This site asks a binder to cover nonpolar side chains, find partners for exposed backbone groups and accommodate nearby positive charges, all with one surface. The target is a ribonuclease III family protein from Streptomyces, possibly a single domain of it, and the binder is a nanobody. Every structure and outcome reported here comes from computational prediction rather than measurement.

The target sequence is: MLDVSVAPETLARALTHRSYAEAHEVPDNEPLMALGDAVLGLVATETLFRNHPDLTKGELPRLRARMVNSITLARIARGVGLGRHVRISADEEAENGRDKPSVLADVLEAVVGAVCADQGRDAAVELVHRLFDPLVELTGAHQDDEPARTKSQRPARPNRSAQRHRRSGA

The starting nanobody is: QVQLVETGGGLVQAGGSLRLSCATSGFNLGDNINGWYRQAPGKERELVASIIVLNITAYADSVKGRFTISRDNAKNTISLEMNSLKPDDTAVYYCNIERGIGGITNNWGQGTQVTVSS

Here is the predicted structure of the unmutated complex.
Amino acid sequence: MLDVSVAPETLARALTHRSYAEAHEVPDNEPLMALGDAVLGLVATETLFRNHPDLTKGELPRLRARMVNSITLARIARGVGLGRHVRISADEEAENGRDKPSVLADVLEAVVGAVCADQGRDAAVELVHRLFDPLVELTGAHQDDEPARTKSQRPARPNRSAQRHRRSGA
Amino acid sequence: QVQLVETGGGLVQAGGSLRLSCATSGFNLGDNINGWYRQAPGKERELVASIIVLNITAYADSVKGRFTISRDNAKNTISLEMNSLKPDDTAVYYCNIERGIGGITNNWGQGTQVTVSS
Repeated sequence: MLDVSVAPETLARALTHRSYAEAHEVPDNEPLMALGDAVLGLVATETLFRNHPDLTKGELPRLRARMVNSITLARIARGVGLGRHVRISADEEAENGRDKPSVLADVLEAVVGAVCADQGRDAAVELVHRLFDPLVELTGAHQDDEPARTKSQRPARPNRSAQRHRRSGA
Repeated sequence: QVQLVETGGGLVQAGGSLRLSCATSGFNLGDNINGWYRQAPGKERELVASIIVLNITAYADSVKGRFTISRDNAKNTISLEMNSLKPDDTAVYYCNIERGIGGITNNWGQGTQVTVSS
């Protein structure tokens, strides 16, 4: 299991979305997002290099973008319950901001960045590998342990009515 | 409805150890920020330790290396193991469950006294 510790101010910053930061005049998570994005890009590139050594120059950036795009990151962040940890403004809260893909993806990047800033690159790389592990949903932050939100007897149904989801799916 | 009950405080000599426990009900601990705070007389309540998803932790500088936060989701328990205690650690310790760091919702226990004698 990943055991990583981060300074309280760095963790709080990672969990502070721009909407909250603007309303309260505190630092937002954007610099940590940038750092996390770099780590995610490194891990994605290493994975593609190792697993697909015959990729062409044009294929590598395209496949990397599929691995670490905001939709993928949001799905991972949602699966581990990260949205409940983020600070957002009241307006963003009213728009269900804790479940928005952009907010979820941003905060996941920022948490990776926070680990990198505080504990170094190797720790951040380990976190990324853990997040992309097919079993990450079993790490104890998964929503199936939340009895108060939905009774577990009623399965959550993903909203698949949007044509955009089906066009991008495979 | 929701409850947090701290136990494990007491009087201990400097250099000693204590383990605080917080029994919770009405929460899914994995979905929330779980923490321990403390308040010495005449001081503001301060963060001691917190834990979030994937067991990422944060510790105040004054306790880093000496204190360990943990949680057991199956037992609904948040724990703080305190080693190498100092007189400056004397305070009332509170467990806390919050959503959104710095707290959209913020739930506190009643606190448990820790007193470290020289």

Numbering runs sequentially along each chain rather than following an antibody scheme. In the starting model, CDR2 lies against the target's P8, L11, V80 and L131, and the backbone of binder T57 pairs with the target's V4 and V6. CDR1 and CDR3 meet the target around R84 and H85. This design is the first baseline, and any design that outranks the baseline replaces it.

R99D+I101D puts two acids into CDR3. R99 packs on the target's R84, close to the like charges of R84 and R98. I101 rests on the target's A12, L15 and R87 and makes backbone hydrogen bonds to H85 and R87. The design ranks far lower, with no reliable pose. Burying a carboxylate in the isoleucine's place may cost more than charge pairing returns, although the two substitutions cannot be separated.

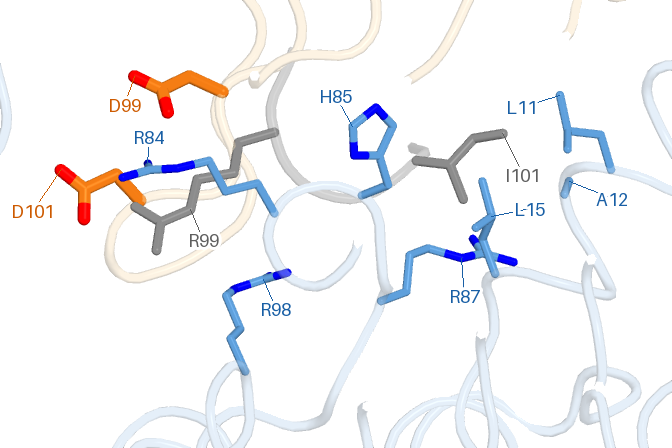
R99D+I101D is laid onto the earlier pose near the target's L15, R84, H85 and R98, with old side chains gray, new ones orange and target residues blue. Each close-up shows one of several predicted models, with close polar atoms joined by dashes; a bond that most other predictions lack is treated as absent in the text.

I52M changes a CDR2 residue that packs against the target's L11 and H85. It is predicted to be deleterious, and the model no longer settles on a binding mode. Methionine is also hydrophobic, so the branched shape of isoleucine may be what matters.

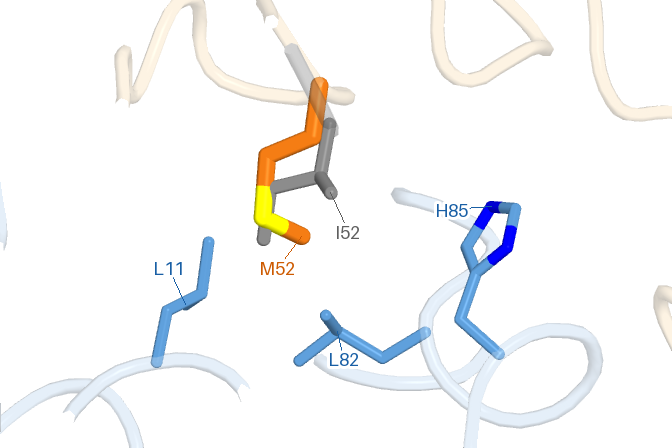
I52M is shown with the target's L11, L82 and H85.

I56V removes one carbon from a CDR2 side chain that only grazes the target's V4, V6, L11 and V111. The design scores far below the baseline and has no dependable pose. Such light contacts do not explain so large a loss.

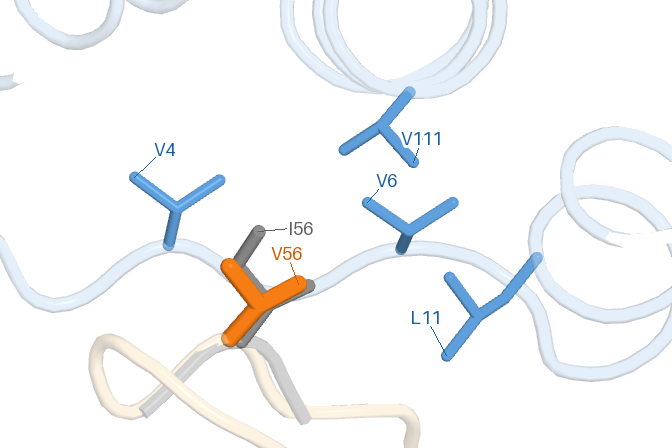
I56V is shown with the target's V4, V6, L11 and V111.

L54N places an amide where a CDR2 leucine lies on the target's L131. It is predicted to be severely damaging, leaving the pose uncertain. Asparagine probably gives up water here without gaining good hydrogen bonds in exchange.

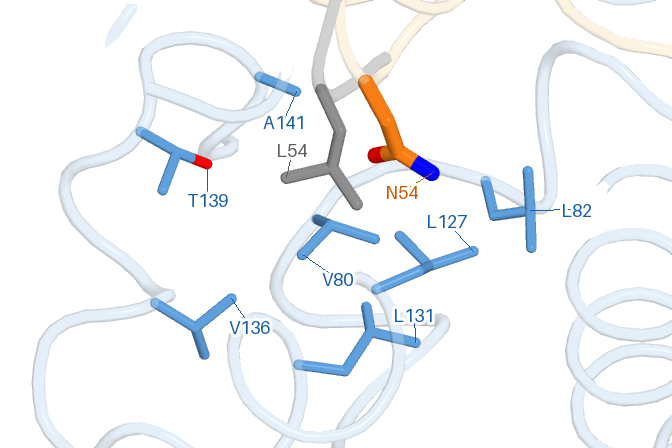
L54N is laid onto the earlier pose near the target's V80, L82 and L131.

D31N+I52V neutralizes a CDR1 aspartate that forms a salt bridge with the target's R84, and shortens the isoleucine against the target's L11 and H85. The pair underperforms badly in silico, and no trustworthy complex emerges. Lost charge, lost packing or both could be responsible.

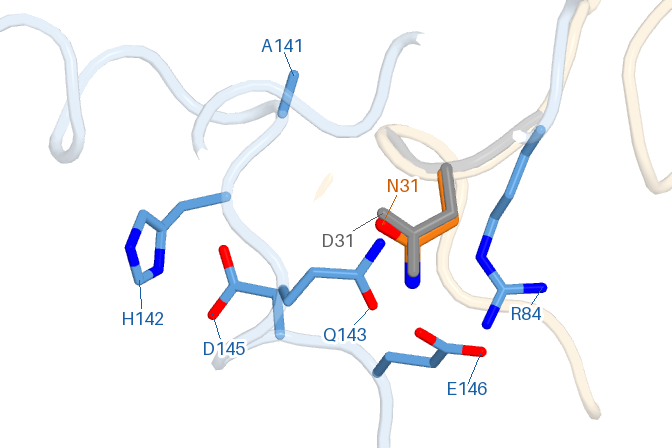
D31N is laid onto the earlier pose near the target's R84.

S50M+N106Q changes a CDR2 serine that just brushes the target's L11 and a CDR3 asparagine with no lasting target contact. The design ranks higher, and both substitutions enter the baseline. M50 packs on the target's L11, while Q106 still has no steady partner. Nearby, binder V53 gains contact with the target's L82, and binder L54 with the target's V80. A snugger CDR2 is a plausible explanation, but neither substitution can be credited alone.

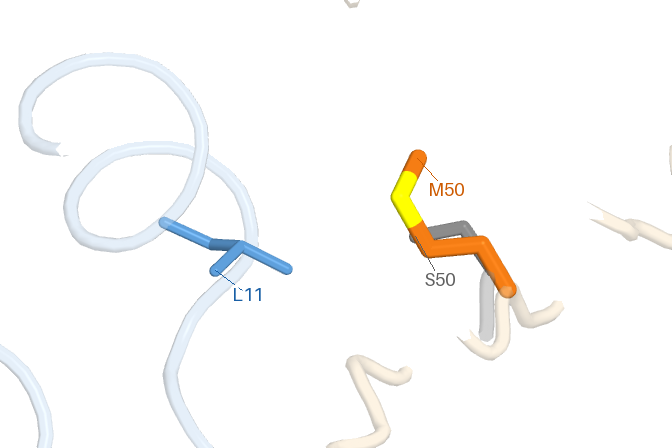
S50M is shown with the target's L11.

G30I+A58P alters a CDR1 glycine that makes no consistent target contact and a CDR2 alanine that sits on the target's P8. The result scores far below the new baseline, without a credible pose. Both substitutions restrict the backbone, and proline might disturb the pairing made by neighboring binder T57, but either could be at fault.

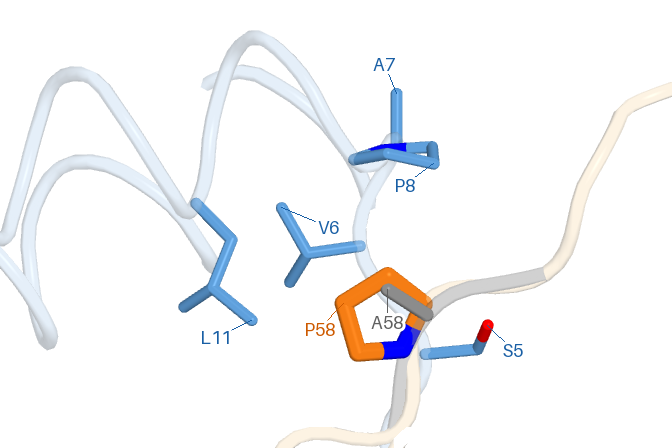
A58P is laid onto the earlier pose near the target's S5, V6 and P8.

I101A trims the CDR3 side chain that covers the target's A12, L15 and R87, beside a backbone bond to the target's H85. This is predicted to be strongly deleterious, and the placement of the binder becomes unreliable. Alanine can make the same backbone bond, so the isoleucine's bulk probably helps seat the loop. That would also fit the result for the design containing I101D.

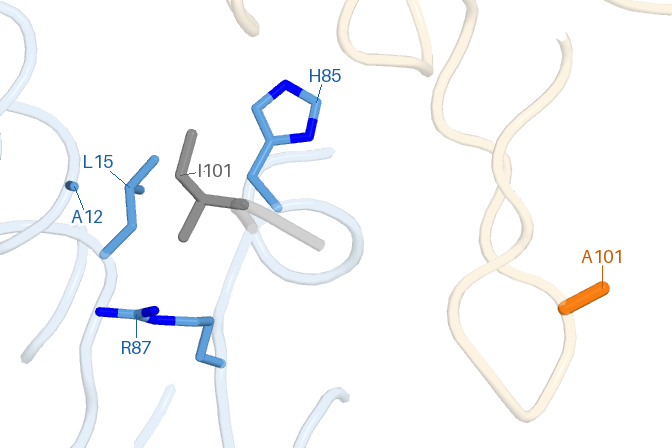
I101A is laid onto the earlier pose near the target's A12, L15, H85 and R87.

I33H swaps a CDR1 isoleucine, packed on the target's H85, for a histidine. The design ranks much lower and yields no convincing pose. A flat, polar ring may be a poor replacement for aliphatic packing here.

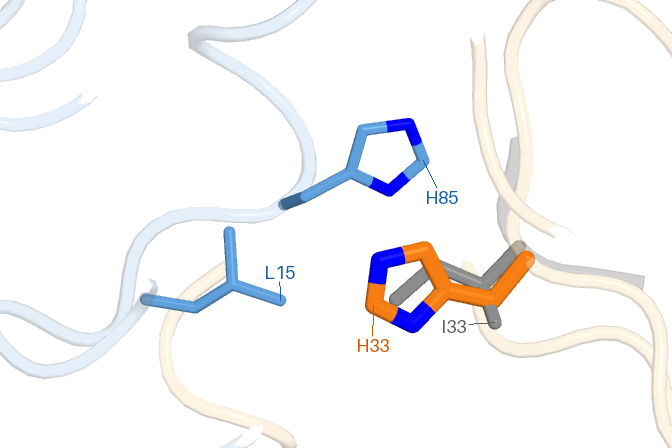
I33H is shown with the target's L15 and H85.

A58I enlarges the binder side chain facing the target's P8. It falls far below the baseline in silico, with the binding mode unresolved. There may be room for little more than a methyl group, a reading consistent with the design containing A58P.

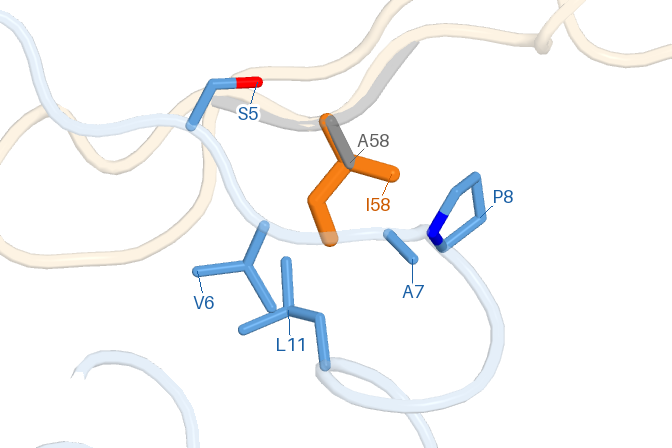
A58I is laid onto the earlier pose near the target's V6, P8 and L11.

V53T introduces a hydroxyl into a CDR2 residue that packs on the target's L82 and H85 and bonds to H85 through its own backbone. The substitution is predicted to be beneficial and is carried forward. T53 keeps those contacts and adds a hydrogen bond to the backbone of the target's V80. Threonine has nearly the shape of valine, so it likely satisfies a polar group without sacrificing fit.

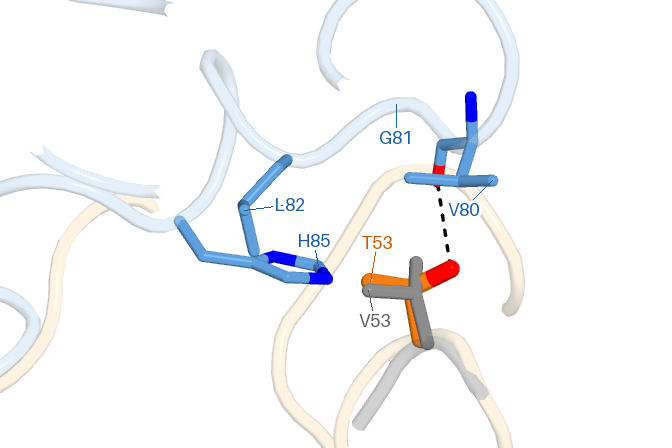
V53T is shown with the target's V80, G81, L82 and H85.

G100R adds a long, charged side chain to a CDR3 glycine whose backbone pairs with that of the target's R84. The design outperforms the baseline in silico and replaces it. R100 packs on the target's H85 and R87, hydrogen bonds to the H85 backbone, and uses its own backbone to reach the target's R98.

The surrounding contacts shift too. Binder I101 leaves the target's A12 and L15 for R84, binder G102 makes a backbone bond to the target's E93, and binder R99 no longer sits close to the target's R98. Binder I56 now packs on the target's L11. The new packing and hydrogen bonds apparently outweigh the like charge between R100 and the target's R87.

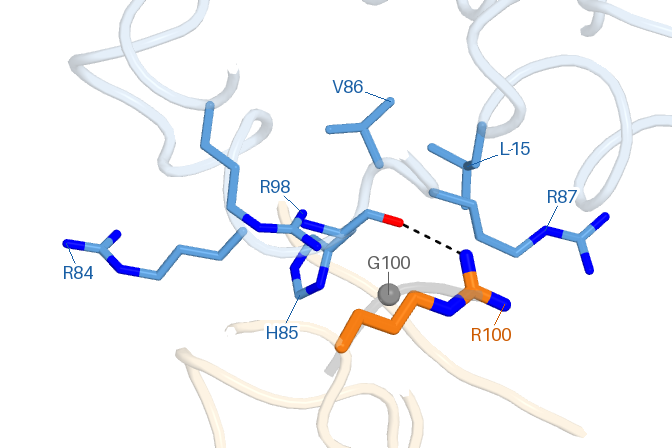
G100R is shown with the target's R84, H85, R87 and R98.

R100D reverses the charge of that arginine, which lies against the target's H85 and R87. The design ranks far lower. D100 does form a salt bridge with the target's R98 and still packs on H85, but it loses the R87 packing and the bond to the H85 backbone. Binder T53 also loses its hold on the target's H85, and binder R99 returns to the vicinity of the target's R98. One attractive charge pair seems unable to compensate for this rearrangement.

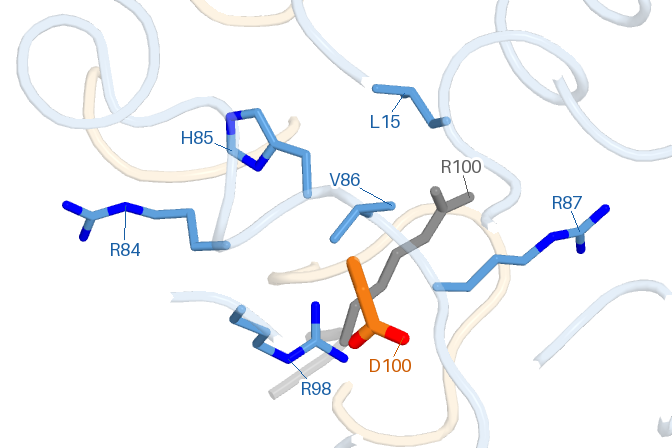
R100D is shown with the target's H85, R87 and R98.

M50V shortens the CDR2 side chain resting on the target's L11. It is predicted to be neutral, and the baseline keeps methionine. V50 hardly reaches that leucine, and binder I56 stops packing on it as well. Close contact from position 50 therefore looks dispensable in this baseline, which cautions against attributing the gain from S50M+N106Q to that contact.

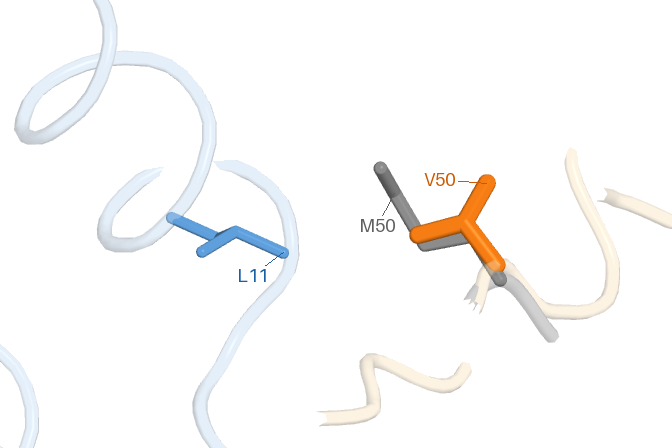
M50V is shown with the target's L11.

D31I+I33A changes the CDR1 residues that form the salt bridge to the target's R84 and pack on its H85. The design scores far below the baseline. I31 packs on the target's R84 and D145 without a salt bridge, and A33 scarcely meets H85. Binder M50, T53 and R100 each lose a contact too. Weaker packing around the target's H85 would agree with I33H, but I31 may share the blame.

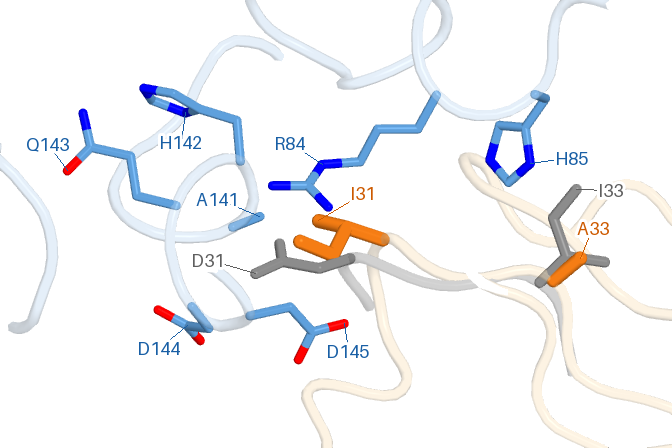
D31I+I33A is shown near the target's R84, H85 and D145, with the old binder laid onto the new pose.

D31N, now on its own, removes the charge that pairs with the target's R84. It is predicted to be tolerated, ranking about level, and the baseline keeps aspartate. N31 still packs on that arginine and hydrogen bonds to it, so a neutral polar partner appears sufficient. This points toward I52V as the problem in D31N+I52V, although that design had a different baseline.

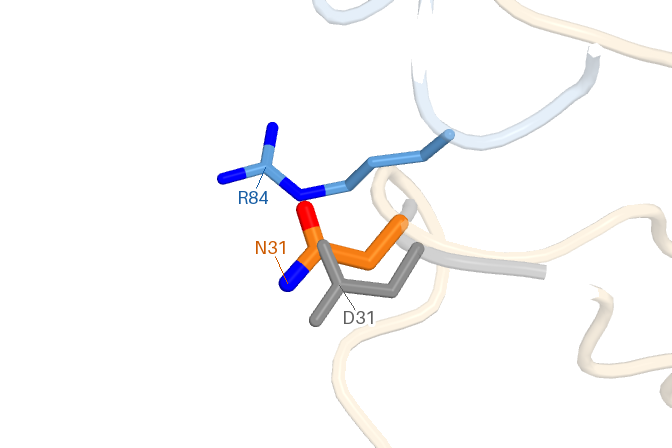
D31N is shown with the target's R84.

R100Q puts a neutral amide in place of the arginine that bonds to the target's H85 backbone and packs beside its R87. The design underperforms by a wide margin in silico. Q100 keeps the H85 packing and its backbone bond to the target's R98, but loses the R87 contact and the bond to the H85 backbone. Aspartate loses the same interactions, which suggests that arginine's reach and hydrogen bonding matter more than relief from like charge.

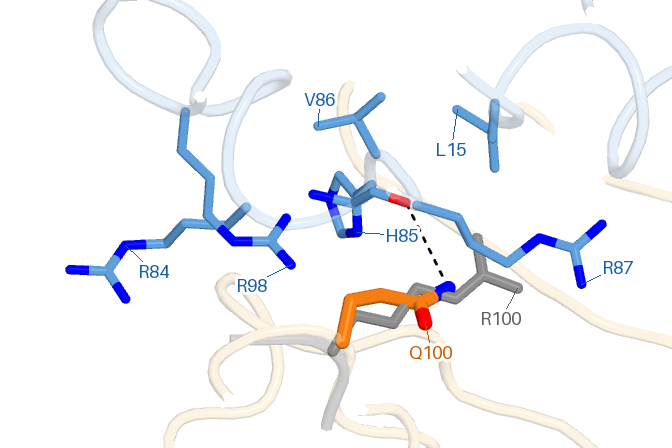
R100Q is shown with the target's H85, R87 and R98.

The best design overall carries S50M+V53T+G100R+N106Q. It ranks far higher than the start, and its interface is predicted with confidence.

Its sequence is: QVQLVETGGGLVQAGGSLRLSCATSGFNLGDNINGWYRQAPGKERELVAMIITLNITAYADSVKGRFTISRDNAKNTISLEMNSLKPDDTAVYYCNIERRIGGITQNWGQGTQVTVSS

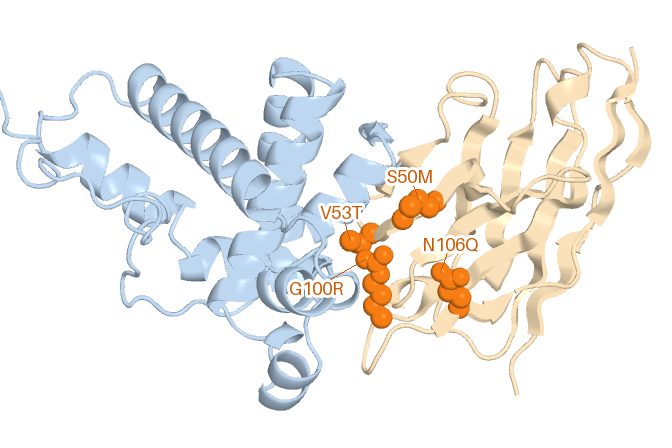
The whole final complex is shown with the target pale blue, the binder pale orange and the side chains that differ from the start as orange spheres.

The predictions favor a closely fitted, largely hydrophobic CDR2. They prefer I52 and I56 against the target's L11, L54 against its V80 and L131, and a small A58 at its P8, next to the backbone pairing made by binder T57. At binder position 53, threonine keeps the packing while bonding to the target's V80 backbone. Position 50 accepts methionine or valine.

Around the target's R84, H85 and R87, the predictions favor isoleucine at binder positions 33 and 101, aspartate or asparagine at 31, and arginine at 100. They disfavor shrinking or reshaping the binder's isoleucines, making position 54 polar, crowding position 58, and adding acids to CDR3 merely because the target presents arginines.